Changing a nanobody against L-rhamnose mutarotase

The target is L-rhamnose mutarotase from a Chloroflexota bacterium: MAMHSAGPYMLKEWNTSMQRIAFALPIKPDRVDEYRRTHAAVWEELQEENTRAGIRNFSVFLFGHHAIGYLECDDWDRAGAYLDASDVQARWQALHEDILDVDTASGLVPLEMLEPVFYQE

The starting nanobody, numbered sequentially along its chain, is: QVQLQESGGGLVQAGGSLRLSCAASGTSLSNYRNGWYRQAPGKERELVAGILYSGTTFYADSVKSRFTISRDNAKNTVYLQMNSLKPEDTAVYYCAAPSFFSGTPLYWGQGTQVTVSS

Predicted starting complex, target first:
């Protein structure tokens, strides 16, 4: 079987840039049950968009009234830019506008990146 | 390629009105939160008004009741209606489409000058 040594799909180059991303996302205290409900049936379309963005191994956990997300990707900035432009992502975010605790002073959901402190294969 | 183009700025007397427009190309503005920001000489750029995915609006305290943000998805345009203008509203006004994931604006317009004379 012939290998394309300069192909864009060389696994060796792909694997050298993997990032592990964790974040916290605030939920309105009285809307945690609704957040749980929407995440019990995440749209297949959104899951496909996450995959197209290069996201793998995406898990979401609840802690009090925060969602804790963990995911892996090769380029977080590119993944974020892809999802920011996605119609599917926009519809998913619109569904959650009254569930997430949006900071109205900034107009942003304060997605807080978590500091990694330990990793074991 | 996403581009944002502001228009509608100018010179106006205190108490007057202006309507700013921000036309977008290369993407749908309804996929983003949209915001108007302003920067006066020597000051930091500040959020003036924003509109969420659902159409819910919010405003800086200094402009509440005087300014109104709106969005026309068919025209892919965001507006800022500015009434009862004061000299303190003098600034360059920018529209922006903030990133959900980074919290910083992904795209900025070039800005339009608003000057309010006493």
């Amino acid at each position: 079987m012939a290998m394309h040594s300069a192909g864009p799909y060389m696994l060796k180059e792909w694997n050298t840039s993997m990032q592990r991303i964790a974040f916290a996302l605030p939920i309105k205290p009285d809307r945690v049950d609704e957040y749980r409900r929407t995440h019990a049936a995440v749209w297949e379309e959104l899951q496909e968009e996450n995959t197209r963005a290069g996201i793998r191994n995406f898990s979401v956990f609840l802690f009090g009234h925060h969602a804790i997300g963990y995911l892996e990707c090769d380029d977080w900035d590119r993944a974020g830019a892809y999802l920011d432009a996605s119609d599917v992502q926009a519809r998913w975010q619109a569904l959650h506008e009254d569930i997430l605790d949006v900071d109205t002073a900034s107009g942003l959901v304060p997605l807080e990146m978590l500091e990694p402190v330990f990793y074991q294969e | 390629q996403v581009q944002l183009q502001e228009s509608g700025g100018g010179l106006v007397q205190a108490g007057g009105s202006l309507r700013l427009s921000c036309a977008a190309s290369g993407t749908s503005l309804s996929n983003y939160r949209n915001g108007w920001y302003r920067q006066a000489p020597g000051k930091e750029r500040e959020l003036v008004a924003g509109i969420l995915y659902s159409g819910t609006t919010f405003y800086a305290d200094s402009v509440k009741s005087r300014f109104t943000i709106s969005r026309d998805n068919a025209k892919n345009t965001v507006y800022l209606q500015m009434n009862s203008l004061k000299p303190e509203d003098t600034a360059v006004y920018y529209c922006a489409a903030p990133s959900f994931f980074s919290g910083t604006p992904l795209y900025w317009g070039q800005g339009t000058q608003v000057t309010v004379s006493s």

All structures and binding effects here come from computer prediction, with no laboratory measurement behind them.

What do p.Leu52Asp and p.Tyr53His do together? In the binder's CDR2 loop, Leu52 rests against target Glu97, while Tyr53 lies along target Gln93, Ala94 and Glu97 and hydrogen-bonds to the last through its backbone. The pair is predicted to weaken binding. No reliable bound arrangement emerges. Aspartate may repel Glu97, but this round cannot separate the two changes.

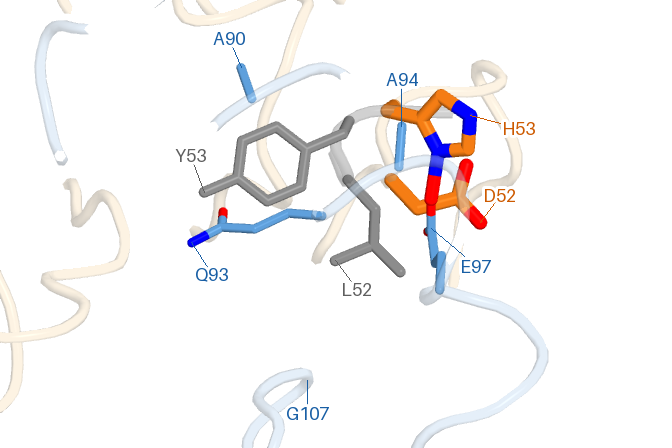
The changes p.Leu52Asp and p.Tyr53His near target Gln93, Ala94 and Glu97, with old side chains gray, new ones orange and target residues blue. In every panel, a dashed line is a polar contact in that particular model; the text goes by what most predictions agree on, which may be fewer bonds.

How does p.Leu106Arg fare? Leu106, in CDR3, has no consistent contact with the target. The variant outperforms the starting design in silico and becomes the best design so far. Arg106 forms salt bridges with target Asp77 and Asp84 and leans on target Ala81. A long, positive side chain probably reaches acidic partners that leucine cannot use.

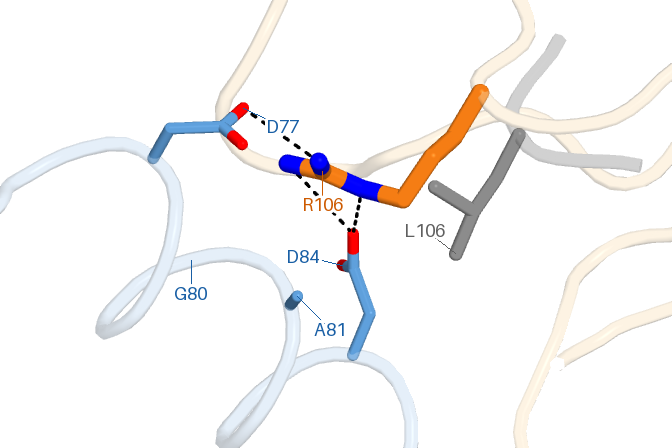
The change p.Leu106Arg with target Asp77, Ala81 and Asp84.

What follows from p.Tyr32Phe? This CDR1 tyrosine sits against target Asp84. Predicted binding is essentially unchanged, and the tyrosine stays. Phenylalanine keeps that contact, although binder Phe100 and Phe101 lose theirs with Asp84. The hydroxyl appears dispensable.

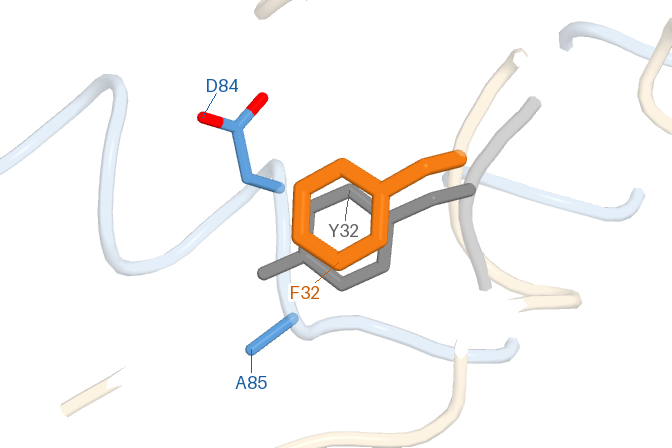
The change p.Tyr32Phe beside target Asp84 and Ala85.

What about p.Phe58Asn with p.Pro98Phe? Phe58 in CDR2 touches target Thr104 and Gly107, and Pro98 in CDR3 touches target Leu108. This design is predicted to bind more tightly, so both changes carry forward. Asn58 only grazes the old partners, while Phe98 keeps the Leu108 contact. A large ring may cover that greasy spot better, though neither change is tested alone.

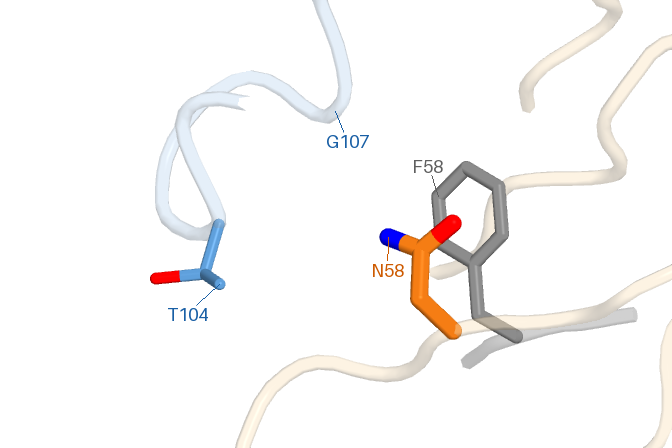
The change p.Phe58Asn near target Thr104 and Gly107.

Where do p.Tyr53Leu and p.Ser99Asn lead? Tyr53 now spans target Ala90, Gln93, Ala94 and Glu97, and Ser99 in CDR3 hydrogen-bonds to target Asp84. The combination badly underperforms the best design so far in silico. Leu53 misses Ala90. Asn99 still bonds to Asp84, but binder Tyr32 and Arg106 lose their hold on it, suggesting that the larger side chain crowds its neighbours. Either change could contribute.

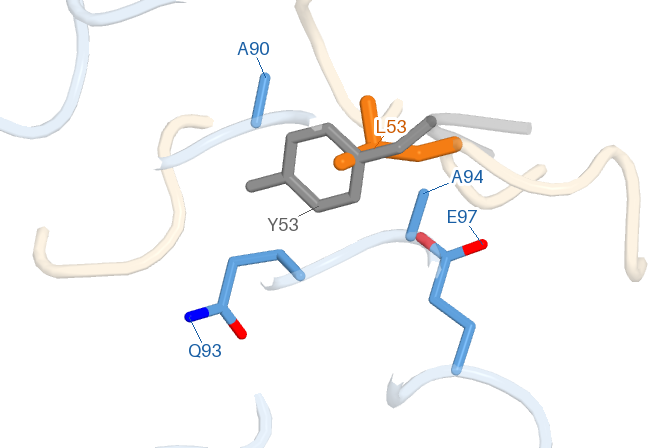
The change p.Tyr53Leu with target Ala90, Gln93, Ala94 and Glu97.

How do p.Ser54Met and p.Ser99Lys affect the complex? Ser54 in CDR2 hydrogen-bonds to target Glu97 through both backbone and side chain, and Ser99 bonds to target Asp84. Binding is predicted to be much weaker. The nanobody's placement becomes uncertain. Lysine's charge should suit Asp84, so its length or the loss of either hydroxyl may be responsible.

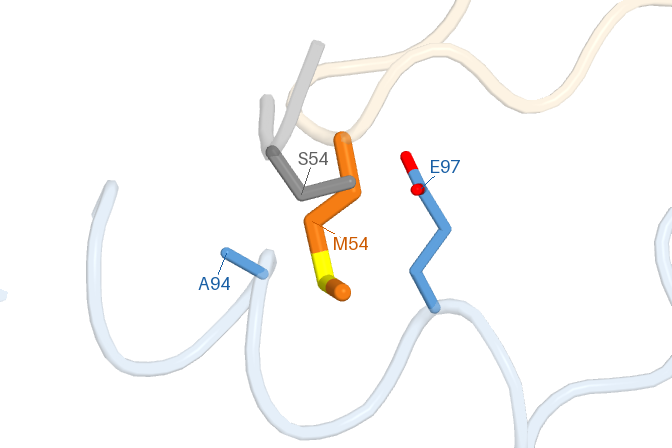
The change p.Ser54Met near target Ala94 and Glu97.

What happens with p.Tyr32Glu? The binder's ring lies against target Asp84. Replacing it is predicted to weaken binding sharply. Glutamate hardly reaches Asp84, and the likely cost is lost ring packing plus a negative charge near another.

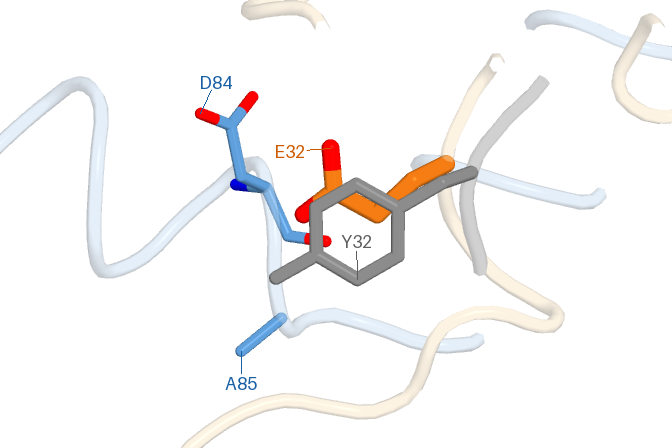
The change p.Tyr32Glu beside target Asp84 and Ala85.

What comes of p.Arg33Met and p.Ser99Thr? Arg33 in CDR1 hydrogen-bonds to the backbone of target Gly107 and touches target Leu108, while Ser99 bonds to target Asp84. The pair underperforms in silico. Met33 merely brushes target Val109. Thr99 keeps its bond, but binder Phe100 loses its backbone bond to Asp84. Threonine's extra methyl may nudge the loop, although methionine could share the blame.

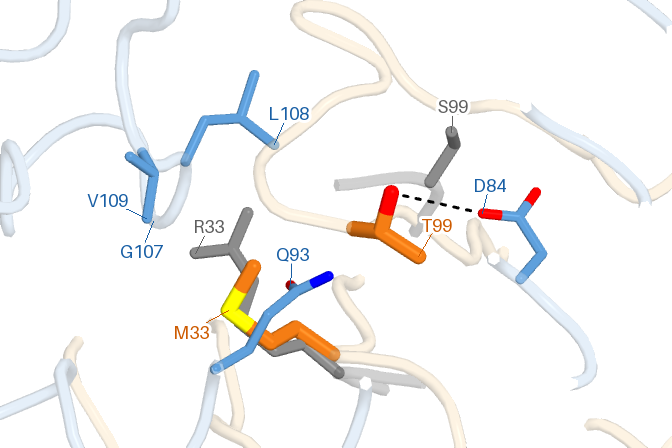
The changes p.Arg33Met and p.Ser99Thr with target Asp84, Gly107, Leu108 and Val109.

What is the effect of p.Ser99Tyr alone? Here the binder's serine offers its hydroxyl to target Asp84. The variant is predicted to bind far more weakly. No dependable binding geometry results. Tyrosine also has a hydroxyl, but on a ring that is probably too large for the space.

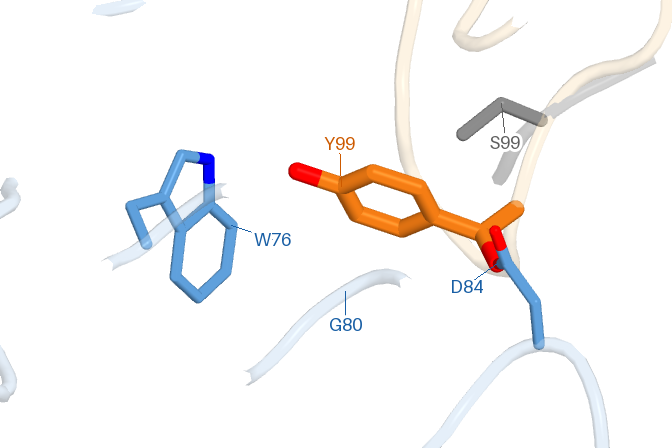
The change p.Ser99Tyr near target Trp76, Gly80 and Asp84.

How does the design respond to p.Ser99Asp and p.Phe101Val? Ser99 bonds to target Asp84, and Phe101 in CDR3 nestles against target Trp76, Gly80, Leu83 and Gln89. Together they are predicted to weaken binding greatly. Asp99 puts like charges close together at Asp84. Val101 keeps Trp76 and gains packing and a backbone bond with target Leu111, but gives up the rest. Repulsion and reduced packing are both plausible causes.

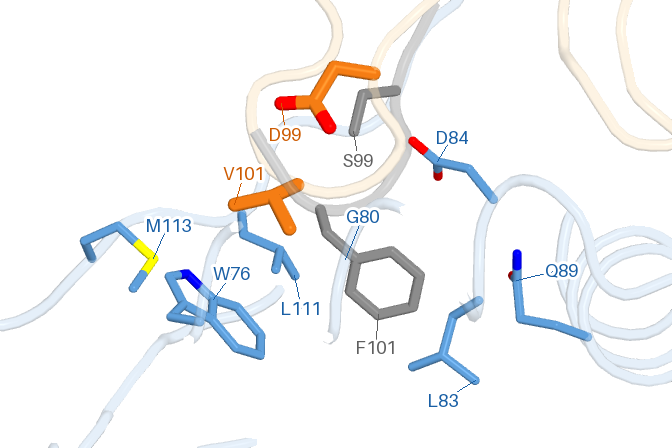
The changes p.Ser99Asp and p.Phe101Val with target Trp76, Leu83, Asp84 and Leu111.

What does p.Tyr53Arg do? The binder's tyrosine covers the target helix from Ala90 to Glu97. The variant underperforms by a wide margin in silico. Arginine keeps the backbone bond to Glu97 but packs only against Ala90, and forms no salt bridge. This stretch seems to suit a broad ring better than a flexible, charged chain.

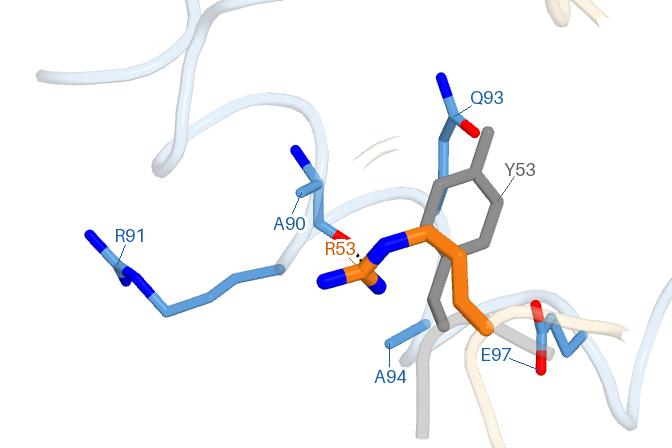
The change p.Tyr53Arg with target Ala90, Gln93, Ala94 and Glu97.

And p.Asn31Lys with p.Ser99Val? Asn31 in CDR1 hydrogen-bonds to target Asp87 and the backbone of target Ala85, and also touches Asp87 and Ala90 there. Ser99 bonds to target Asp84. The design is predicted to bind much more weakly. Its position on the target is unresolved. Valine cannot make serine's bond and lysine may overshoot asparagine's partners, but their effects are not separated.

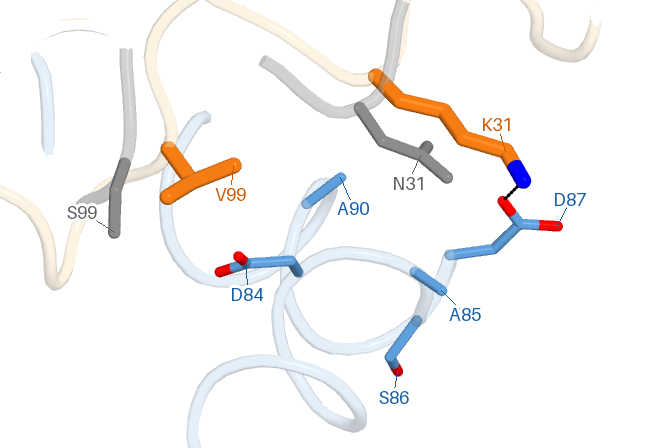
The changes p.Asn31Lys and p.Ser99Val near target Asp84, Ala85 and Asp87.

What does p.Ser99Asn do without a partner change? It again replaces the serine bonded to target Asp84. A large loss of binding is predicted. This time no trustworthy complex appears. Asparagine is therefore enough to do the damage, so the earlier pairing says little about binder Leu53. Size probably matters here as well as hydrogen bonding.

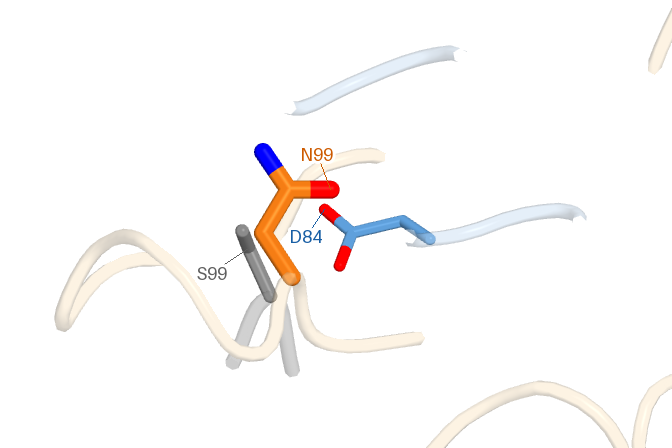
The change p.Ser99Asn beside target Asp84.

How does p.Phe101Leu compare? The binder's ring contacts target Trp76, Gly80, Leu83 and Gln89. The two designs perform about equally in silico, and phenylalanine is retained. Leucine holds Trp76 and Gly80, while binder Phe100 trades target Leu25 and Leu111 for Leu83 and Gln89. The neighbouring ring apparently compensates.

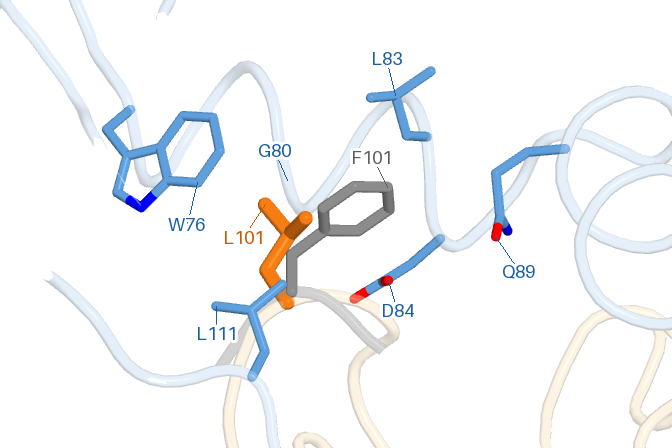
The change p.Phe101Leu with target Trp76, Gly80, Leu83 and Gln89.

What results from p.Arg33Pro? Arg33 bonds to the backbone of target Gly107 and rests on target Leu108. This change is predicted to strengthen binding substantially, giving a new best design so far. Proline keeps only the Leu108 contact, so the contacts do not explain the gain. Its rigid ring may steady CDR1, which the flexible methionine tried earlier would not do.

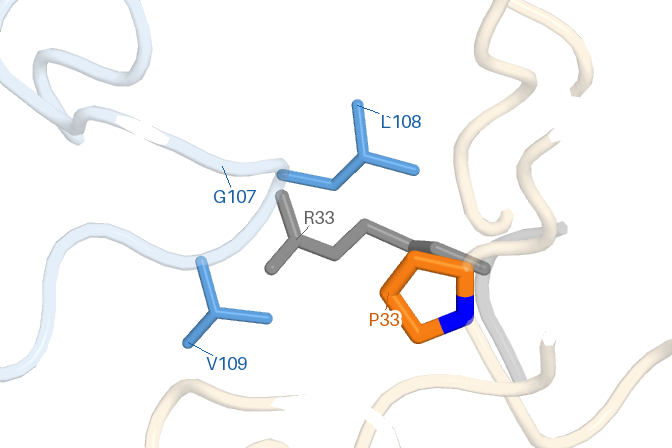
The change p.Arg33Pro near target Gly107, Leu108 and Val109.

How do p.Tyr53Phe and p.Ser54Tyr turn out? Tyr53 now packs against target Ala90, Gln93 and Ala94, and both binder residues bond to target Glu97 through their backbones. The pair falls far short of the best design so far in silico. Yet Phe53 preserves its contacts, Tyr54 adds packing on Ala94 and Glu97, and binder Gly55 and Thr56 gain contacts with Glu97. Nothing in these contacts accounts for the loss.

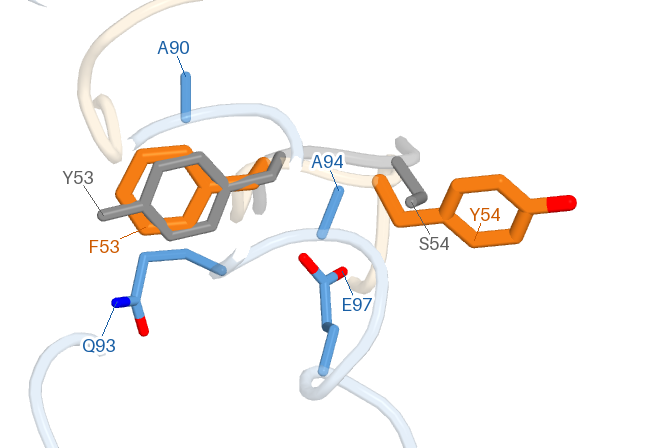
The changes p.Tyr53Phe and p.Ser54Tyr with target Ala90, Gln93, Ala94 and Glu97.

What about p.Tyr32Asp? The binder's tyrosine still rests on target Asp84. The variant is predicted to bind far more weakly. Aspartate brings its negative charge close to Asp84, and binder Arg106 loses its salt bridge to target Asp77. As with glutamate, repulsion and the missing ring are the likely reasons.

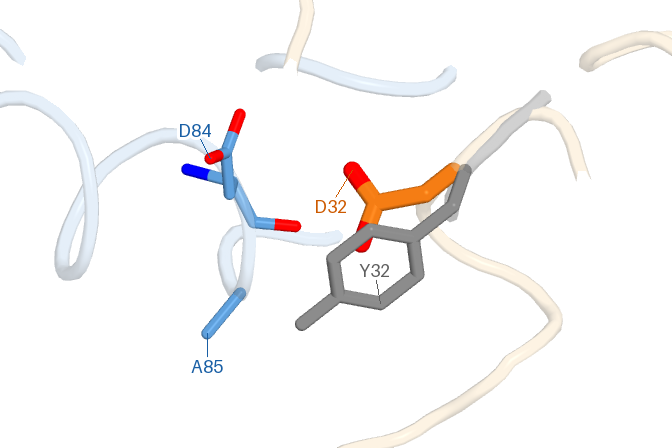
The change p.Tyr32Asp beside target Asp84 and Ala85.

What does p.Leu52Asp do by itself? Leu52 now touches both target Glu97 and Leu108. The change is predicted to weaken binding severely. The prediction settles on no convincing arrangement. Aspartate probably suits neither the acidic neighbour nor the greasy one, which may also explain the first round.

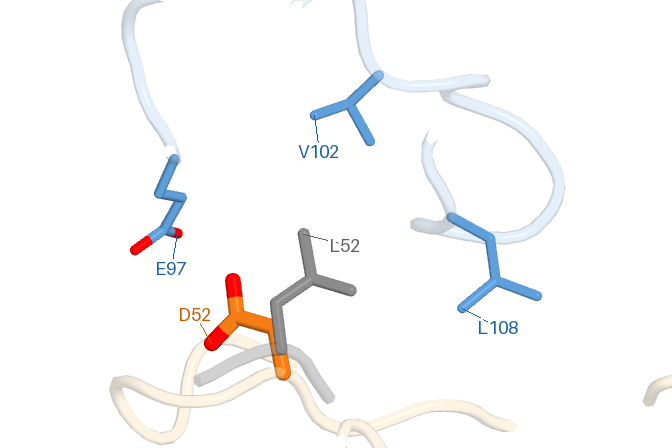
The change p.Leu52Asp near target Glu97 and Leu108.

The best design overall carries p.Arg33Pro, p.Phe58Asn, p.Pro98Phe and p.Leu106Arg. It far outperforms the start in silico, with a confidently predicted interface: QVQLQESGGGLVQAGGSLRLSCAASGTSLSNYPNGWYRQAPGKERELVAGILYSGTTNYADSVKSRFTISRDNAKNTVYLQMNSLKPEDTAVYYCAAFSFFSGTPRYWGQGTQVTVSS

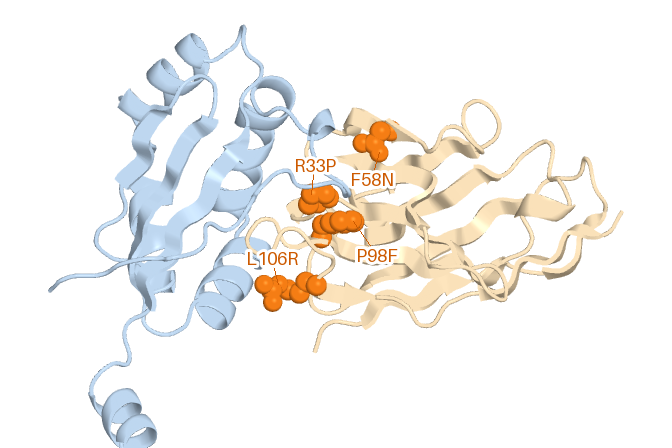
The final complex, with the target pale blue, the binder pale orange and side chains that differ from the start shown as orange spheres.

The predictions favor a binder that meets the target's acidic helix residues with well-placed hydrogen bonds and positive charge. Target Asp84 is central, engaging binder Ser99, the Phe100 backbone, an aromatic ring at 32 and Arg106, which also reaches target Asp77. Binder Asn31 serves target Ala85 and Asp87, while the CDR2 backbone and Thr56 bond to target Glu97.

Around these, the predictions favor nonpolar packing. Binder Pro33, Leu47, Leu52 and Phe98 gather on target Leu108, and binder Phe100 lies against target Leu25, Leu100, Val109 and Leu111. Position 101 accepts phenylalanine or leucine beside target Trp76, and binder Tyr53 covers the target helix from Ala90 to Ala94.

They disfavor acidic side chains at binder positions 32 and 52, and arginine at 53. Serine is best left at 99, where every design with a replacement is predicted to bind more weakly. Enlarging Ser54 also looks risky, though it is only tried alongside other changes.